Engineer: The target is a C6 domain-containing protein from Strongyloidea, with this sequence: MSTLILLLSFLVYSVNTLPPKGCTSCLMVPVERHPHSGGFEVQKVIDAKGCFTQRLKCRGNKPNADTFVQFNQGSSGFLAHGEQEVKLECTNDGQWQFAHSGSESITVESMACLST

The starting binder is a nanobody, numbered sequentially along its chain: EVQLVESGGGLVQPGRSLTLSCAASGFPFSNAVMGWYRQAPGKQRELVALIYGSRTLYADSVKGRFTISRDNAKNSIYLQMNSLRPEDTALYYCAKRDTKPYGNSGMFYNYWGQGTQVTVSS

Co-folded model of the target and the binder:
Amino acid sequence: MSTLILLLSFLVYSVNTLPPKGCTSCLMVPVERHPHSGGFEVQKVIDAKGCFTQRLKCRGNKPNADTFVQFNQGSSGFLAHGEQEVKLECTNDGQWQFAHSGSESITVESMACLST
Amino acid sequence: EVQLVESGGGLVQPGRSLTLSCAASGFPFSNAVMGWYRQAPGKQRELVALIYGSRTLYADSVKGRFTISRDNAKNSIYLQMNSLRPEDTALYYCAKRDTKPYGNSGMFYNYWGQGTQVTVSS
């Protein structure tokens, strides 16, 4: 067997047996269900940089209900009057983060959608 | 420094009432967004009640039985718990939200107290 064939086989084998790294390695963050959960939809898409993003759309249980998206069992989140959507970005370390200009990022390990 | 001190927990029989208190210091109190969370053994922490502006929110499991209130003169919030059930047994946390505008919504982080235990059993 030629050395080139063995090298190609090793490279393909090494790539196929290692977990993905970087900003395409995130698994979907869990969305917790509670008795007062709102309606929610989750999707994972690839952004312009080629990185995974995860969107959670959180709907109220009634017209004009307030909605709350909670991160990490209530450690942080968002209140809105009505339906809201949050976007997470997968980091190069394989973690979901929420960030916007002018604030610190939050590493998100779980989410919930709550409704009044 | 934000400080939240819960009190009023204890052991009570089903059907009885209990009032939890949370004394707050270290921040402007009158406009603070505050609430109560609880965590039962083996379960995830859940929101019980929130007071913000002129509004309140209650978990469905406590609506009609629990009432959150605020006393700005005492820098305190309260949770009046009526018709207590064994499933209300939990460690109850006072929470103060730090909120910032974010588009059409408010982003928040919670500061937590150490909690007060409520046990409902015969």

Where do they meet?

Analyst: The binder's CDR3 pairs backbone to backbone with target residues from Ser75 to Leu79, and its side chains cover a patch formed by the target's Phe78, Phe98, His100 and Ile106. CDR2 faces target Asp66 and Phe68. These structures are models, and every effect on binding is predicted from them rather than measured.

Engineer: What does M107F do in CDR3?

Analyst: Binder Met107 rests on that patch, and the edit is predicted to improve binding. Phenylalanine keeps those contacts and adds target Ser76 and Gly77, probably because a ring covers this largely aromatic surface well. This candidate becomes the working design.

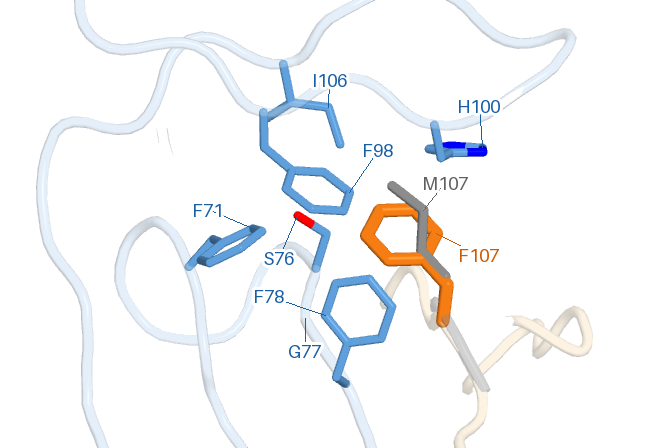
M107F, with the old side chain gray, the new one orange and target residues, including Phe78, Phe98 and His100, blue. Here and below, any dashes link polar atoms that lie close in one sampled model; a bond that most other predictions lack is treated as absent in the text.

Engineer: What about L57R with F107L?

Analyst: Binder Leu57, in CDR2, touches target Phe68 and Thr116, while Phe107 covers the aromatic patch. Predicted binding is far weaker, so both edits are dropped. No reliable pose emerges. Nonpolar packing may suffer at both sites, but this pair cannot separate their effects.

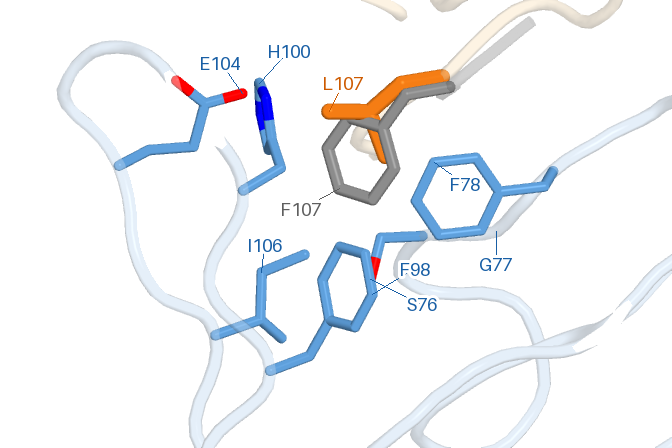
F107L beside target Phe78, Phe98 and Ile106.

Engineer: And F107S alone?

Analyst: This replaces the binder's ring against target Phe78 and Phe98, and is predicted to impair binding severely. The pose is uncertain, but serine is plausibly too small and polar to cover the patch. Phe107 stays.

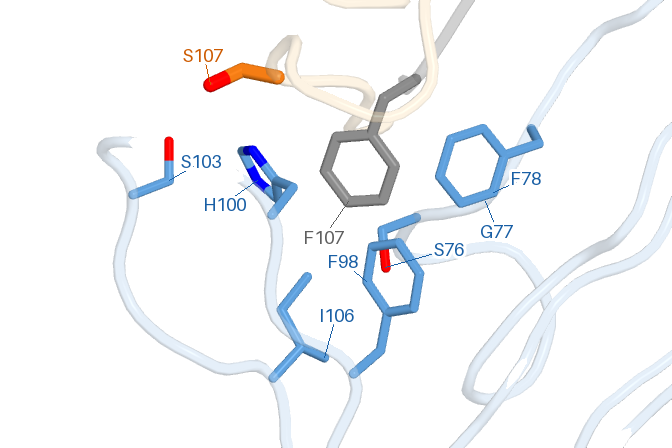
F107S laid onto the earlier design's pose, near target Phe78, Phe98 and His100.

Engineer: How does R55A fare in CDR2?

Analyst: Binder Arg55 forms a salt bridge with target Asp66. With alanine, predicted binding is weaker, and the arginine is kept. There is no dependable pose to inspect, though losing the charge pair is a likely cause.

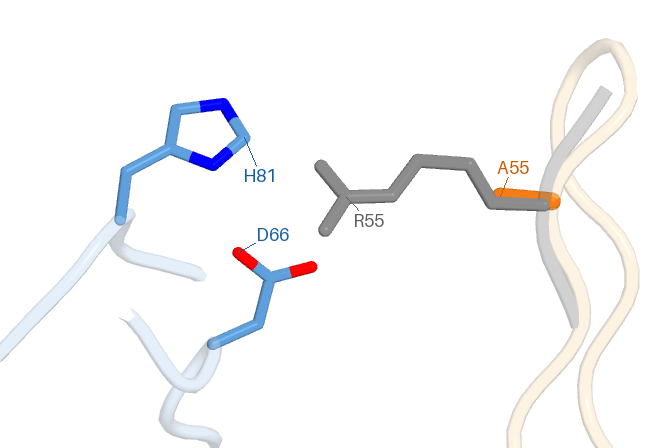
R55A laid onto the earlier design's pose, with target Asp66 and His81.

Engineer: What happens with F107K?

Analyst: Binder Phe107 again starts on the aromatic patch. The edit is predicted to impair binding and is set aside. The model cannot place this candidate with confidence. Lysine has length, but presumably pays for bringing a charge onto a mostly nonpolar surface.

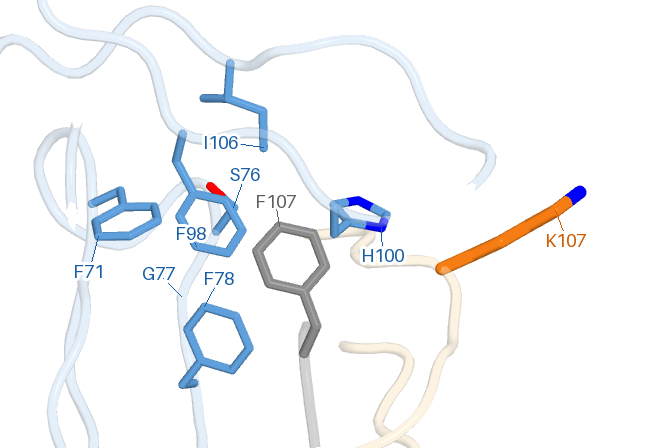
F107K laid onto the earlier design's pose, among target Phe78, Phe98 and Ile106.

Engineer: And N110T, further along CDR3?

Analyst: Binder Asn110 hydrogen-bonds to the backbone of target Gly74 and pairs its own backbone with that of Ser75. Predicted binding is stronger, and N110T joins the working design. Threonine keeps both bonds. Elsewhere, binder Tyr37, Arg45 and Tyr52 gain contacts with target Gly74, Gln73 and Leu79 respectively, while binder Phe107 leaves target Gly77. Threonine favors extended backbones, so it may steady the pairing.

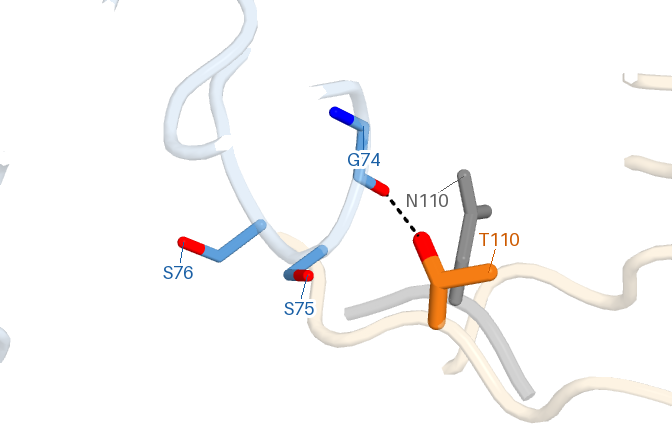
N110T alongside target Gly74, Ser75 and Ser76.

Engineer: What comes of Y52V with S105F?

Analyst: Binder Tyr52 hydrogen-bonds to target Asp66 and leans on Leu79, and binder Ser105 touches target Ala80. Together the edits are predicted to impair binding greatly, and neither is kept. With no trustworthy pose, a lost hydrogen bond and crowding near Ala80 are only possibilities.

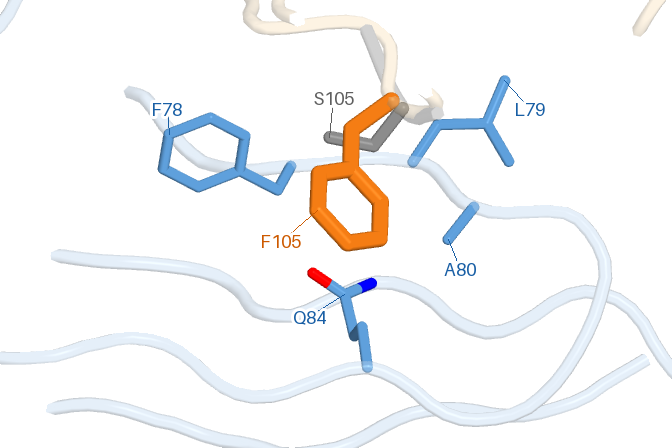
S105F near target Phe78, Leu79, Ala80 and Gln84.

Engineer: How about R97L?

Analyst: Binder Arg97, at the base of CDR3, lies against target Phe68. Predicted binding is far stronger, so the edit is carried forward. Leucine touches the same ring. The likely gain is nonpolar packing without the cost of partly burying a charge.

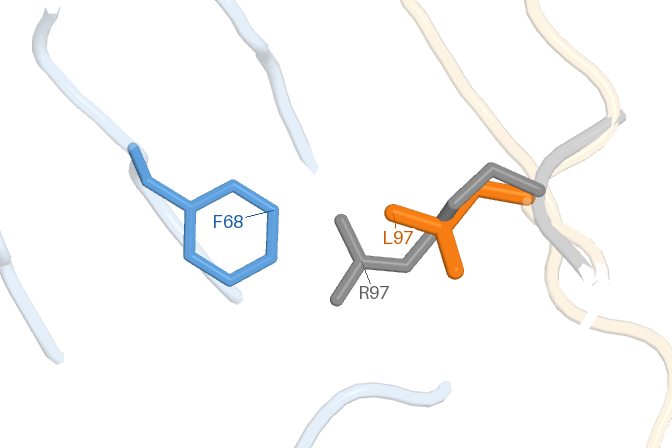
R97L next to target Phe68.

Engineer: And G106Y together with F107M?

Analyst: Binder Gly106 makes a backbone hydrogen bond with target Leu79, and binder Phe107 touches the aromatic patch and target Ser76. The pair is predicted to improve binding, and both enter the working design. Tyr106 keeps the backbone bond, while Met107 touches only target Phe78, Phe98 and His100. Binder Leu57 gains target Leu114, and binder Asp60 gains target His34. These contacts do not clearly explain the result, and neither edit can be credited alone.

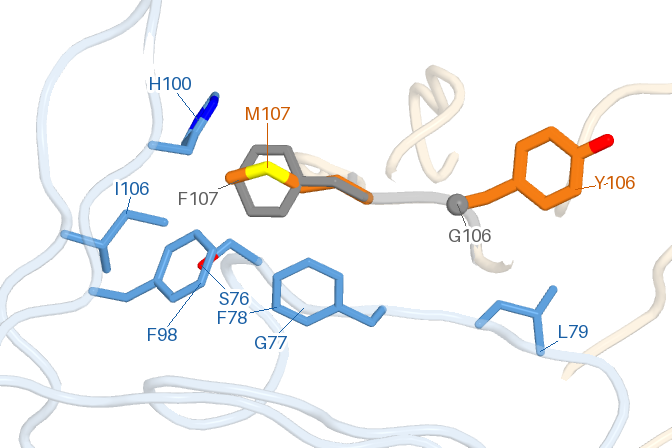
G106Y and F107M with target Phe78, Leu79, Phe98 and His100.

Engineer: What do T56K and M107W do together?

Analyst: Binder Thr56 only grazes target Thr116, and Met107 sits on the aromatic patch. This candidate has weaker predicted binding and is dropped. Lys56 remains peripheral. Trp107 spreads further and hydrogen-bonds to target His100, but binder Val33, Arg55 and Asp60 lose contacts with target Leu79, His81 and His34 respectively. The bulky ring may shift the binder, though the lysine could also contribute.

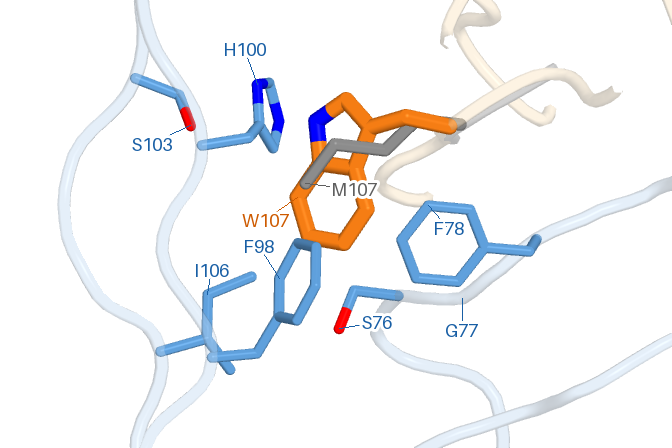
M107W among target Phe78, Phe98, His100 and Ile106.

Engineer: What about Y109V?

Analyst: Binder Tyr109, in CDR3, lies across target Ser76 and Ile106. Valine is predicted to impair binding, so tyrosine stays. Val109 merely brushes target Ser75 and Ser76, apparently too short to reach Ile106, and the binder also loses contacts with target Leu79 and His34.

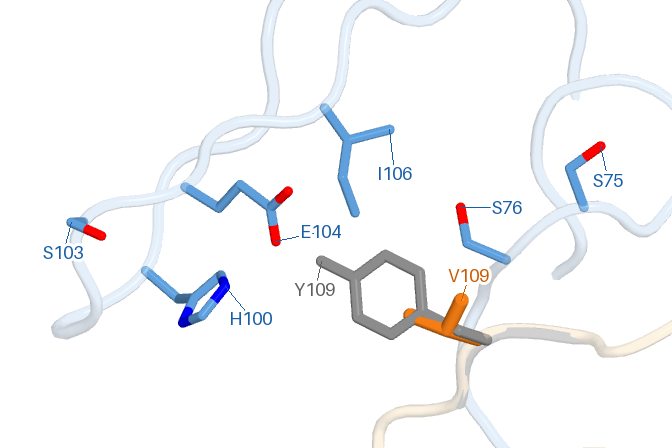
Y109V near target Ser75, Ser76 and Ile106.

Engineer: How does L57R fare by itself?

Analyst: Binder Leu57 now rests along target Leu114, Ser115 and Thr116. Predicted binding is weaker, and leucine is retained. Arginine keeps only Thr116, and packing by binder Val33, Tyr52 and Asp60 also loosens. A compact nonpolar side chain seems to fit this stretch better than a long charged one.

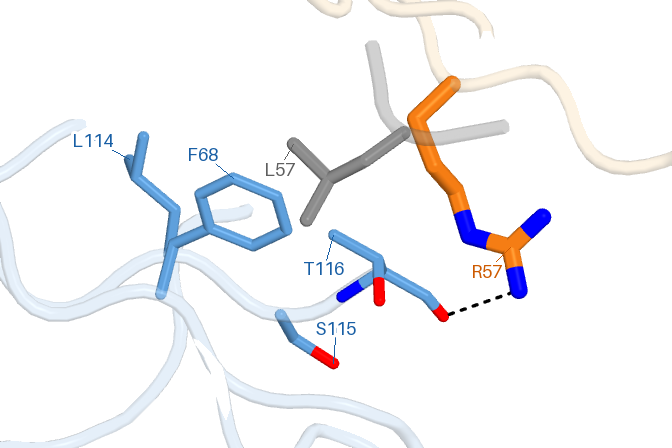
L57R with target Phe68, Leu114, Ser115 and Thr116.

Engineer: And Y52T?

Analyst: Binder Tyr52 spans target Asp66 and Leu79, hydrogen-bonding to the former. The edit is predicted to impair binding and is not adopted. Threonine makes only glancing contact with target Phe68. It has a hydroxyl too, but probably lacks the reach to offer it to Asp66.

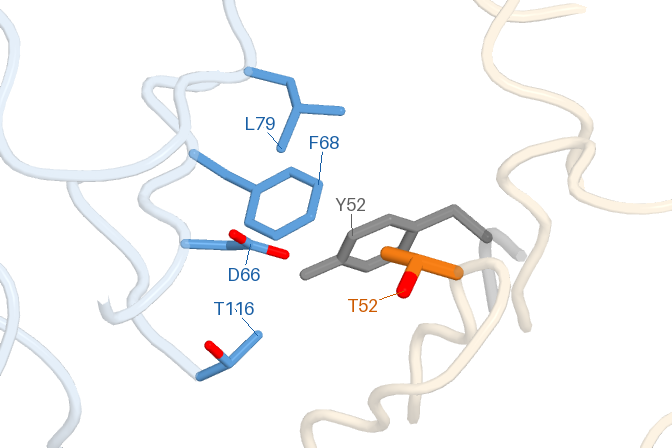
Y52T near target Asp66, Phe68 and Leu79.

Engineer: What happens with R55L plus F108L?

Analyst: Binder Arg55 holds its salt bridge to target Asp66 and a hydrogen bond to His81. Binder Phe108 contacts target Phe68, Ser76 and Phe78 and pairs with the backbone of Gly77. Predicted binding is much weaker, leaving the working design unchanged. The complex cannot be modelled reliably, but losing the charge pair, the aromatic packing or both could be responsible.

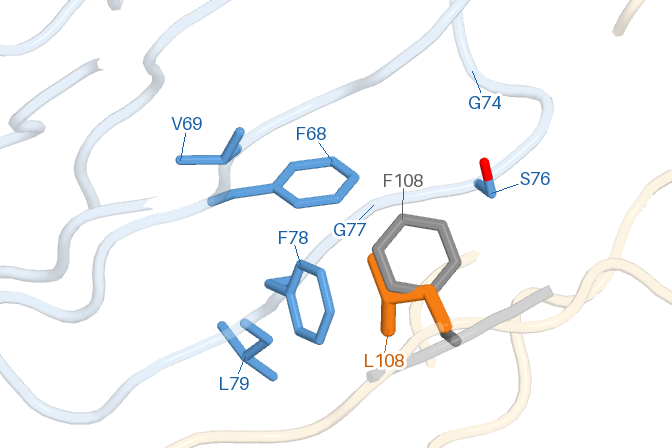
F108L among target Phe68, Ser76, Gly77 and Phe78.

Engineer: What does S105P do?

Analyst: Binder Ser105 touches target Ala80. Proline is predicted to impair binding, so serine remains. Pro105 adds target Phe78, and binder Asn104 gains target Ala80 and His81, but binder Tyr102 comes away from target Phe78 and Phe98. Proline's rigid backbone may reshape the loop at the expense of more valuable aromatic packing.

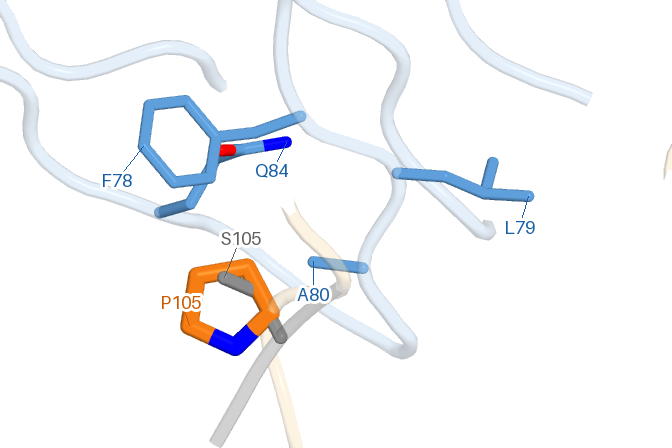
S105P beside target Phe78, Leu79 and Ala80.

Engineer: And K100R?

Analyst: Binder Lys100, in CDR3, just skims target His100 and Ser103. Predicted binding is essentially unchanged, and lysine stays. Arginine finds no consistent contact, which suggests that this position lies mostly outside the interface.

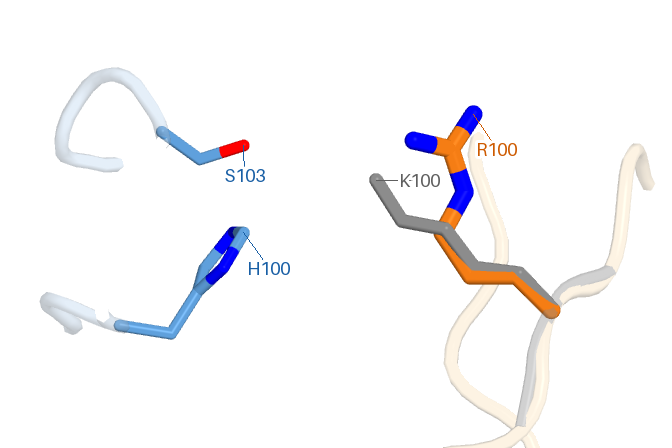
K100R with target His100 and Ser103.

Engineer: Which design comes out best overall?

Analyst: The working design carrying R97L, G106Y and N110T, with position 107 back at methionine. Its predicted binding is far stronger than the start's, and its interface is modelled with confidence. Its sequence is: EVQLVESGGGLVQPGRSLTLSCAASGFPFSNAVMGWYRQAPGKQRELVALIYGSRTLYADSVKGRFTISRDNAKNSIYLQMNSLRPEDTALYYCAKLDTKPYGNSYMFYTYWGQGTQVTVSS

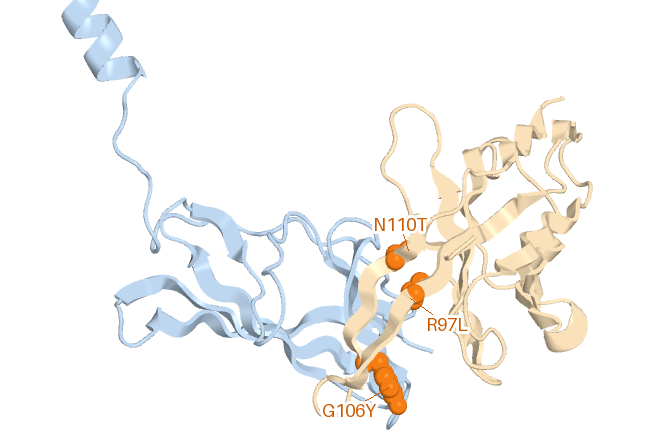
The whole final complex, with the target pale blue, the binder pale orange and side chains that differ from the start as orange spheres.

Engineer: So what does this target want from a binder?

Analyst: The predictions favor a CDR3 whose backbone pairs with target Ser75, Gly77 and Leu79, with threonine at binder position 110, and leucine at 97 against target Phe68. Binder Tyr102, Phe108 and Tyr109 supply aromatic packing. Position 107 suits a sizeable nonpolar side chain: phenylalanine leads methionine as a single edit, although the best design combines methionine with Tyr106. In CDR2, the predictions favor Tyr52 and Arg55 reaching target Asp66, and Leu57 along target Leu114 to Thr116.

They disfavor small polar or positively charged residues at binder position 107, arginine at 57 or 97, shorter side chains at 52, 55 or 109, and proline at 105. Extra local contacts appear to be no bargain when they cost established ones elsewhere.